# Mutating a nanobody against a GntR-type helix-turn-helix protein

The target, an HTH gntR-type domain-containing protein from Actinomycetes: MMEFDPTRPKWQQIADVIRQRIASGEYPARHLVSEVRLESEFGVARTTVRKATAELRDEGLIVTTRGMGSFVSDRNPPEGERQGAE

The starting binder, a nanobody: EVQLVESGGGLVEAGGSLRLSCVASGLVSSISAMAWFRQVPGQEREFVSHINLIIGRIYYADSVKGRFTISRDNAKNAMYLQMNELKPDDTAVYYCAAGKKPSKRFTEPEKYDFWGQGTQVTVSS

Predicted starting complex, target first:
Amino acid sequence: MMEFDPTRPKWQQIADVIRQRIASGEYPARHLVSEVRLESEFGVARTTVRKATAELRDEGLIVTTRGMGSFVSDRNPPEGERQGAE
Amino acid sequence: EVQLVESGGGLVEAGGSLRLSCVASGLVSSISAMAWFRQVPGQEREFVSHINLIIGRIYYADSVKGRFTISRDNAKNAMYLQMNELKPDDTAVYYCAAGKKPSKRFTEPEKYDFWGQGTQVTVSS
């Protein structure tokens, strides 16, 4: 299991790891961010994982679809919006 | 600590173009979001454009979509705002802002930790 820094909340450290995976592209757009897999990977309770994913959601890095799970956000706006009407 | 310096403002005729620059210095690795806001005296700051630096997602206010384009030069720690088809209503002081963390509430000025001094853009009719 991951070694945690005891001076910082575990959920923050988990959020940091996931944020880095998103930033590096290890987790690409629409990648499933599974609470079950994260619980197993980090060896923590579900509530700890949910605190981490809630932070990432507030940051706009993941979106949650009820009944479907949480997914890494799309990286670019739709092409038409970015190019505008010319 | 991060310092932001805007440049590129000025006087332009309606229909013209300007390119604003925002250069970041200091602990630039701590920045995860950047934005442009503008303000007319006596009014609240208005959201113009935002980029989430973690995922590269770009957003524009409806009033500027299709006319303004945000871009970056990571080597220079710079963000740009290309402003085309300028209108008198675009006249304002334009501010560069940066945040340590991105936020889905990216149109709210309080979500940004660092601010530049502003650069005046004046569009004459």

The site spanned two helical stretches of the target, around Ala23 and Glu55 to Glu59, and the loops carrying Leu61 and Arg75 to Pro77. In the binder's CDR2, Asn52, Ile54 and Arg57 made contact, as did Lys101, Pro102 and Lys104 in CDR3. Numbering is sequential along each chain, not by an antibody scheme. Every structure and binding effect here was computed, and none was measured.

## Ile54Leu, Ile55Leu and Ile58Thr

These three CDR2 mutations left the predicted hold on the target far looser than the starting design's. Ile54 had packed against target Ala23 and Leu61, while Ile55 and Ile58 only grazed the target. No reliable pose remained. Leucine is as hydrophobic as isoleucine but branches differently, so shape may have mattered.

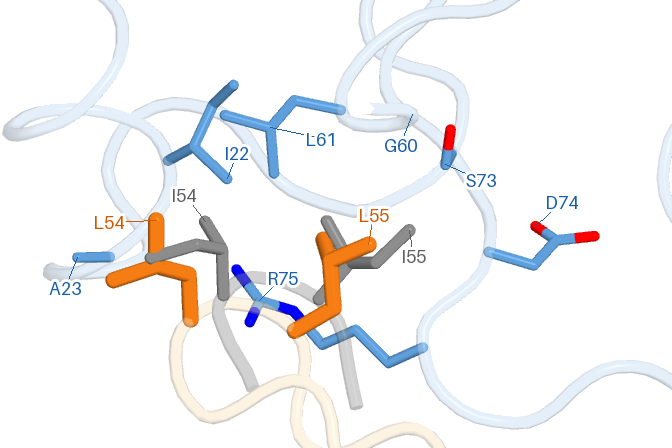
Ile55Leu and Ile54Leu, with old side chains gray, new ones orange and target residues, including Ala23 and Leu61, blue. In every panel, a dashed line is a polar contact in that particular model; the description keeps to bonds found in a majority of the models.

## Ile58Glu, Lys101Pro and Lys104Ser

Checked in silico, this trio looked like a major downgrade. Lys101 had formed a salt bridge with target Glu55, and Lys104 had lain against target Asp58. The variant could not be placed confidently, perhaps because it removed two positive charges facing an acidic helix.

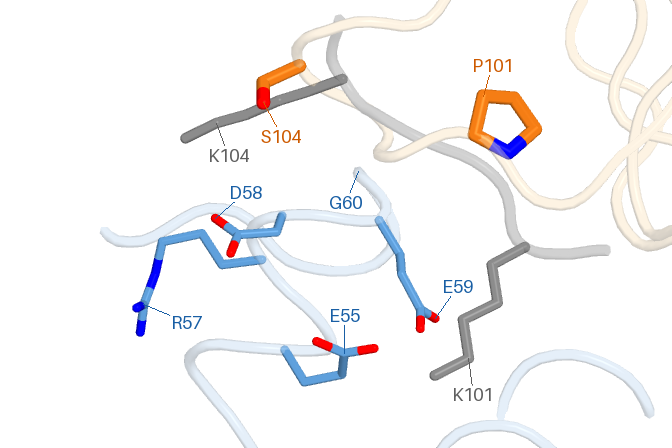
Lys104Ser and Lys101Pro, laid onto the earlier pose near target Glu55, Asp58 and Glu59.

## Gly56Gln, Arg57Trp and Lys104His

These mutations in the binder greatly weakened predicted binding. Its Arg57 had rested along target Arg75 to Pro77, and Gly56 had brushed the same loop. No dependable pose emerged. A rigid tryptophan may have fitted poorly, and histidine at 104 would be mostly uncharged.

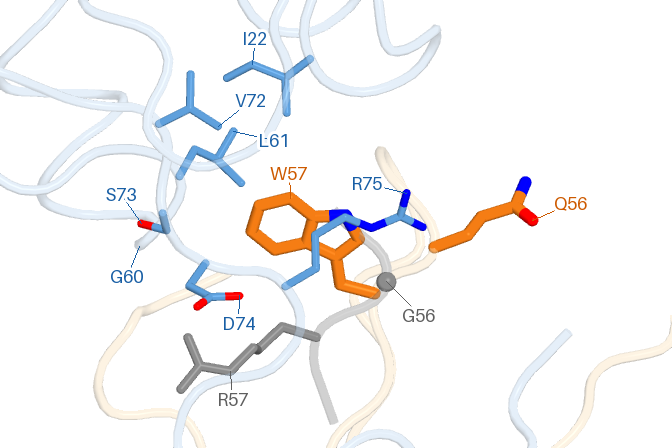
Arg57Trp and Gly56Gln near target Ser73, Asp74 and Arg75.

## Gly56Lys, Ile58Val and Lys104Arg

Per the model, binding after these mutations moved upward. Arg104 kept the backbone hydrogen bond to target Asp58, added a salt bridge to it, and hydrogen-bonded to the backbone of target Arg57. Val58 only brushed target Asn76, and Lys56 sat near the like charge of target Arg75. Arginine's broad, hydrogen-bonding tip was the likeliest contributor, though it was not tested alone. All three were carried forward as the running best.

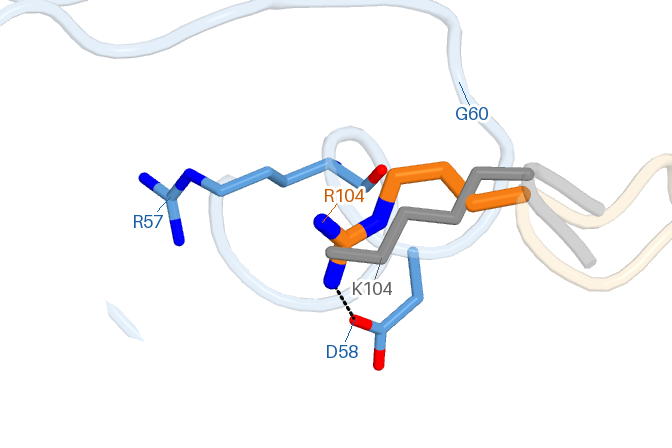
Lys104Arg beside target Arg57, Asp58 and Gly60.

## Asn52Asp, Lys56Leu and Phe106Ile

This set left the modelled grip much weaker than the running best's, with no trustworthy pose. Asn52 had hydrogen-bonded to the backbone of target Glu59, whereas Phe106 had no steady contact. Aspartate cannot donate a side-chain hydrogen bond and brings negative charge near a glutamate, which may have outweighed any relief from removing Lys56's charge.

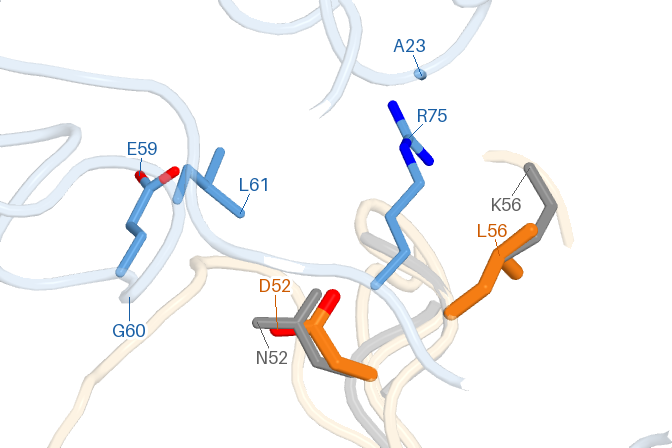
Lys56Leu and Asn52Asp, laid onto the earlier pose near target Glu59 and Arg75.

## Tyr59His, Pro102Asp and Phe106Met

In silico, these three amounted to a severe downgrade, and the pose became uncertain. Only Pro102 had been in steady contact, against target Glu59. Aspartate there could both repel that glutamate and relax a loop that proline had stiffened.

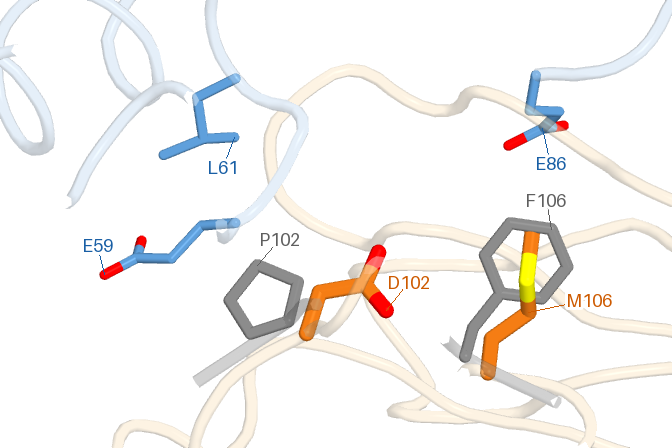
Pro102Asp and Phe106Met with target Glu59 and Leu61.

## Asn52Arg, Ile55Leu and Ser103Thr

Together, these mutations sharply weakened predicted binding, leaving no convincing pose. Ile55 had packed on target Leu61, and Ser103 had skimmed target Asp58 and Glu59. Arginine can donate hydrogen bonds, but may have been too long to replace Asn52 at the target backbone.

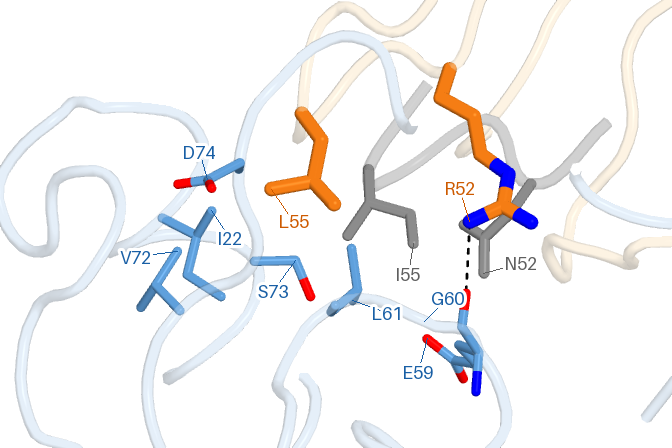
Ile55Leu and Asn52Arg near target Glu59, Gly60 and Leu61.

## Asn52Leu, Ile55Pro and Lys56Leu

Computed binding fell steeply after these mutations, and no pose was reliable. Leucine could not supply Asn52's side-chain hydrogen bond to target Glu59, and proline may have distorted the turn that held Ile55 against target Leu61.

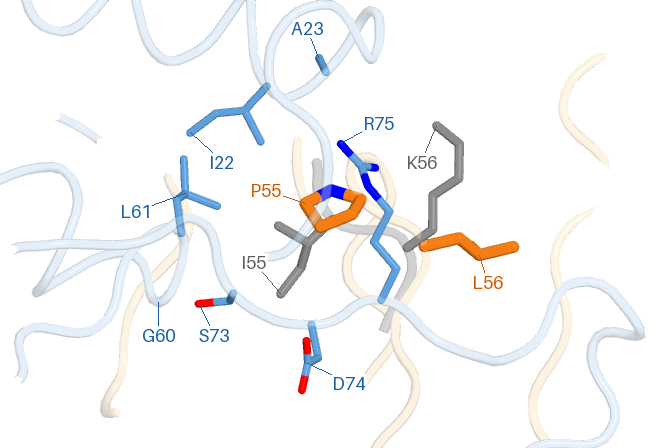
Ile55Pro and Lys56Leu, laid onto the earlier pose near target Leu61 and Arg75.

## Ile54Gly, Tyr59Asn and Phe106Met

These mutations left the predicted hold far looser, without a settled pose. In the running best, Ile54 nestled among target Arg19, Ile22, Ala23 and Leu61, while Tyr59 and Phe106 had no steady contact. Glycine would leave that largely hydrophobic patch unfilled, a plausible cause.

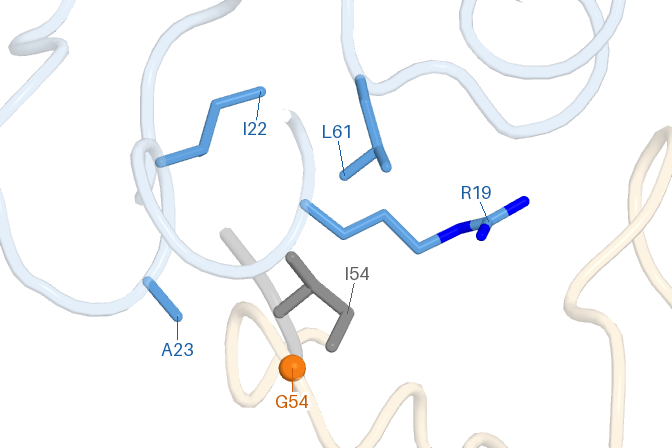
Ile54Gly amid target Arg19, Ile22, Ala23 and Leu61.

## Asn52Pro, Ile54Asp and Arg57Ser

Checked computationally, this combination looked like a large step back, with no credible pose. It removed Asn52's hydrogen-bond donor and shortened the side chain resting on target Asn76. It also put a charge at the hydrophobic patch, where shedding water would probably be costly.

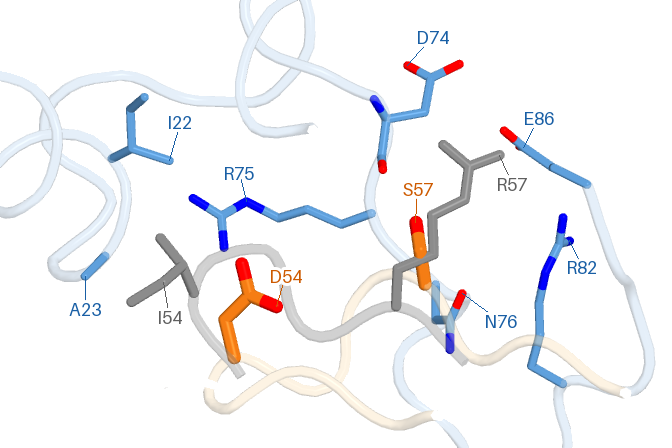
Ile54Asp and Arg57Ser, laid onto the earlier pose near target Ile22, Ala23 and Asn76.

## Ile55Asp, Lys56Asp and Pro102Asn

This trio greatly reduced expected binding, and the binder could not be placed with confidence. Aspartate at 56 might seem a good partner for target Arg75. Any benefit may have been swamped by losing Ile55's packing on target Leu61 and Pro102's on target Glu59.

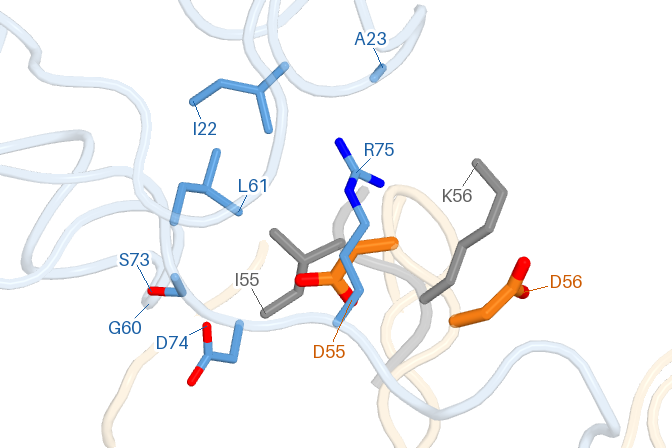
Ile55Asp and Lys56Asp, laid onto the earlier pose near target Leu61, Asp74 and Arg75.

## Ile54Arg, Pro102Arg and Ser103His

Per the model, binding moved far downward with these mutations, and no firm pose was found. Arginine at 102 offered a complementary charge to target Glu59, but at 54 it replaced snug hydrophobic packing with a positive charge near target Arg19, a likely mismatch.

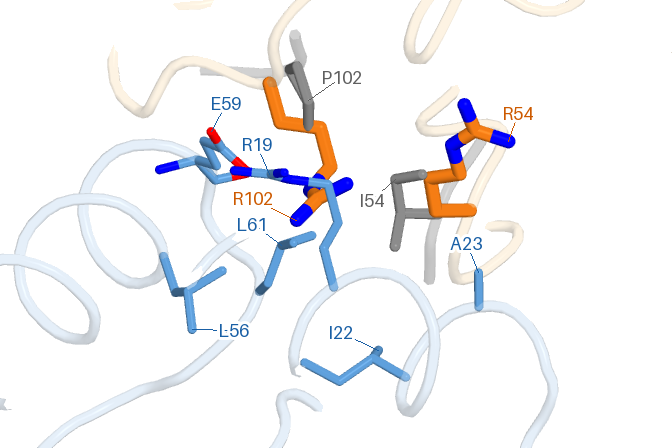
Ile54Arg and Pro102Arg, laid onto the earlier pose near target Arg19, Glu59 and Leu61.

## Ile54Phe, Ser103Ile and Phe106Met

These three left the computed hold much looser and the pose unresolved. Phenylalanine kept position 54 hydrophobic, but its ring may have been too large for the space by target Ala23 and Leu61. Isoleucine at 103 also put a nonpolar group beside the target's acidic helix.

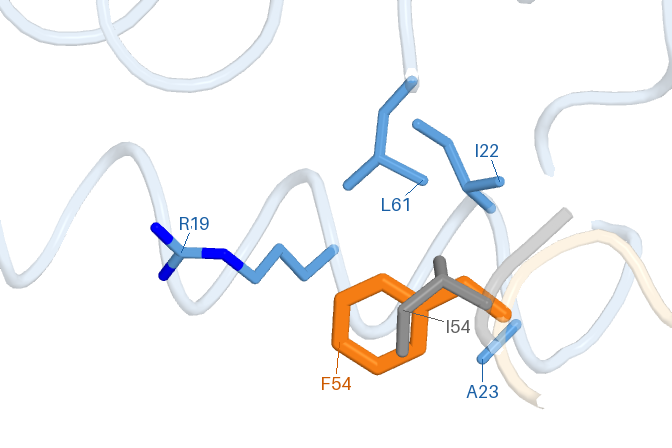
Ile54Phe amid target Arg19, Ile22, Ala23 and Leu61.

## Ile55Ala, Arg57His and Arg104His

In silico, this set looked like a substantial downgrade, although it kept a pose. Ala55 only grazed target Leu61. His104 still bonded to the backbone of target Asp58 but lost the salt bridge, and Lys101 stopped packing on target Glu59. His57 and Lys56 gained hydrogen bonds to the backbones of target Arg75 and Ala23, respectively, which apparently did not compensate.

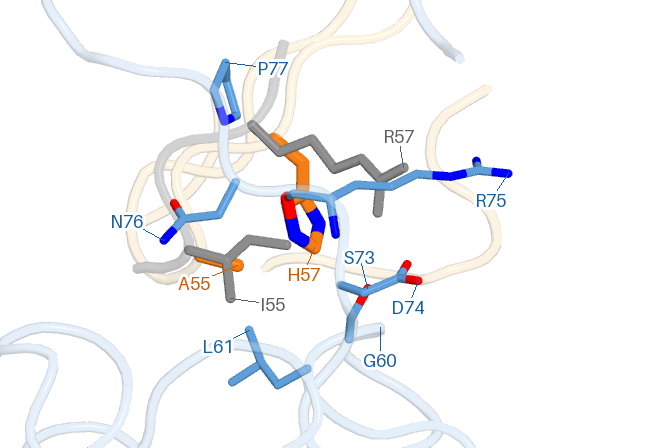
Arg57His and Ile55Ala near target Leu61, Ser73 and Arg75.

## Ile55Phe, Arg57Lys and Ser103Lys

These mutations heavily weakened predicted binding, leaving no dependable pose. Phenylalanine may have crowded target Leu61, where Ile55 had fitted. Lysine kept the charge of the binder's Arg57 but lacked its flat tip, which could have altered packing on target Asn76.

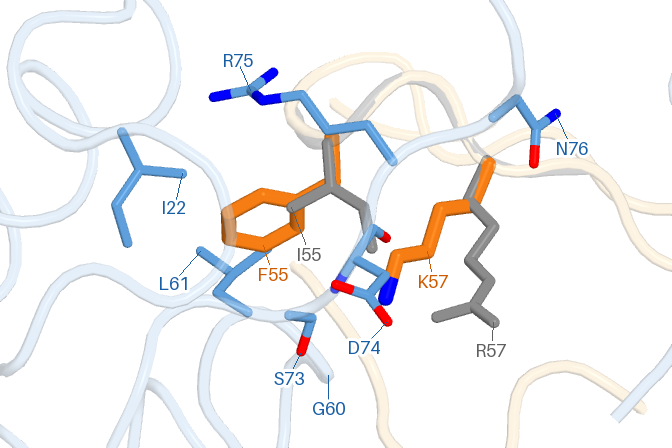
Ile55Phe and Arg57Lys, laid onto the earlier pose near target Leu61, Arg75 and Asn76.

## Ala33Ser, Val58Thr and Glu110Ser

Modelled binding rose above the running best after these mutations. Where Val58 had only brushed target Asn76, Thr58 packed against it and formed hydrogen bonds, one through its own backbone. The binder's Arg57 also gained packing on target Arg75. Threonine adds a hydroxyl to valine's shape, suiting an asparagine neighbor. Positions 33 (CDR1) and 110 (CDR3) had no steady contacts before or after, but indirect effects could not be excluded. All three were carried forward.

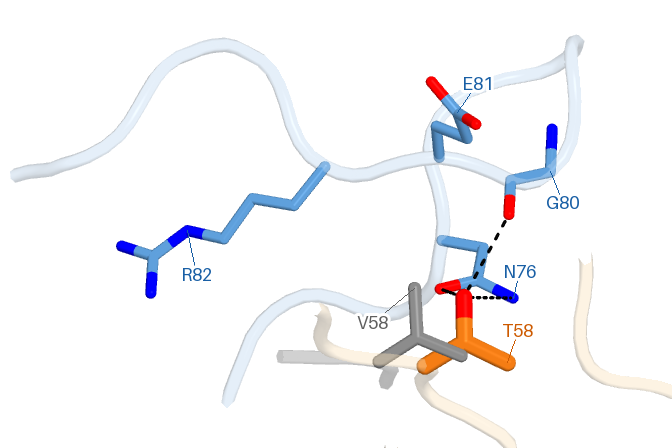
Val58Thr with target Asn76, Glu81 and Arg82.

## Lys56Arg, Thr58Val and Arg104Lys

These mutations left the predicted hold tighter than the running best's, and the pose shifted. Arg56 packed on target Pro77, which Lys56 had not reached, and Val58 packed on target Asn76 and Pro78. Both made backbone-to-backbone hydrogen bonds with target Asn76. Lys104 kept the salt bridge to target Asp58.

The binder's Arg57 lost its packing on target Arg75, but framework residues Thr69 and Ile70 engaged target Glu79. Since two mutations were reversions, Arg56 was a tempting explanation, though no variant isolated it. Neither the hydroxyl at 58 nor arginine at 104 appeared essential. This became the running best.

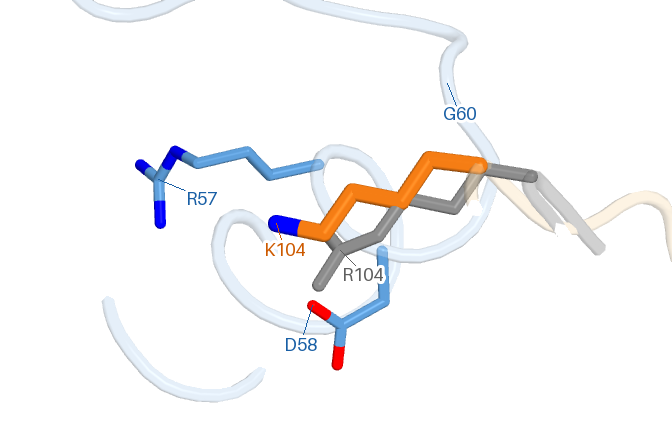
Arg104Lys beside target Arg57, Asp58 and Gly60.

## Asn52Val, Ile55Gln and Lys104Tyr

Checked in silico, this trio looked far poorer, with no secure pose. It removed the side chains that hydrogen-bonded to target Glu59, packed on target Leu61 and formed a salt bridge with target Asp58. Any of these losses could have been responsible.

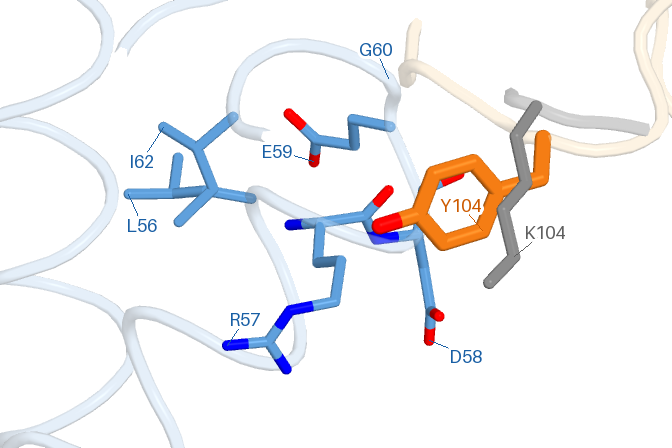
Lys104Tyr, laid onto the earlier pose near target Arg57, Asp58 and Glu59.

## The final design

The best design overall came from the Lys56Arg, Thr58Val and Arg104Lys trial: EVQLVESGGGLVEAGGSLRLSCVASGLVSSISSMAWFRQVPGQEREFVSHINLIIRRVYYADSVKGRFTISRDNAKNAMYLQMNELKPDDTAVYYCAAGKKPSKRFTEPSKYDFWGQGTQVTVSS

It differed from the start by Ala33Ser, Gly56Arg, Ile58Val and Glu110Ser. Its predicted binding was far better, and its interface was modelled with confidence.

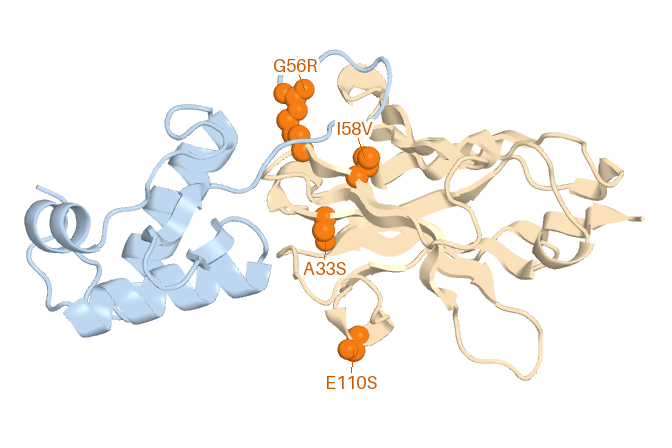
The final complex, with the target pale blue, the binder pale orange and side chains that differ from the start as orange spheres.

## What this target wants from a binder

The predictions favored isoleucine at binder positions 54 and 55, covering the target's patch around Ala23 and Leu61, with Asn52 bonding to the backbone of target Glu59. Against the acidic helix, they favored Lys101 for target Glu55, Pro102 for target Glu59, and lysine or arginine at 104 for target Asp58.

Along the target's Arg75 to Glu79 loop, they favored arginine at binder positions 56 and 57 and a small branched residue, valine or threonine, at 58. Backbone hydrogen bonds mattered in this modelled interface, which extended to binder framework residues 69 to 72.

The predictions disfavored replacing Asn52, Ile54 or Ile55, even with similar residues, and removing positive charge or adding negative charge opposite the acidic helix. Because mutations always came in threes, these preferences are inferences from combinations.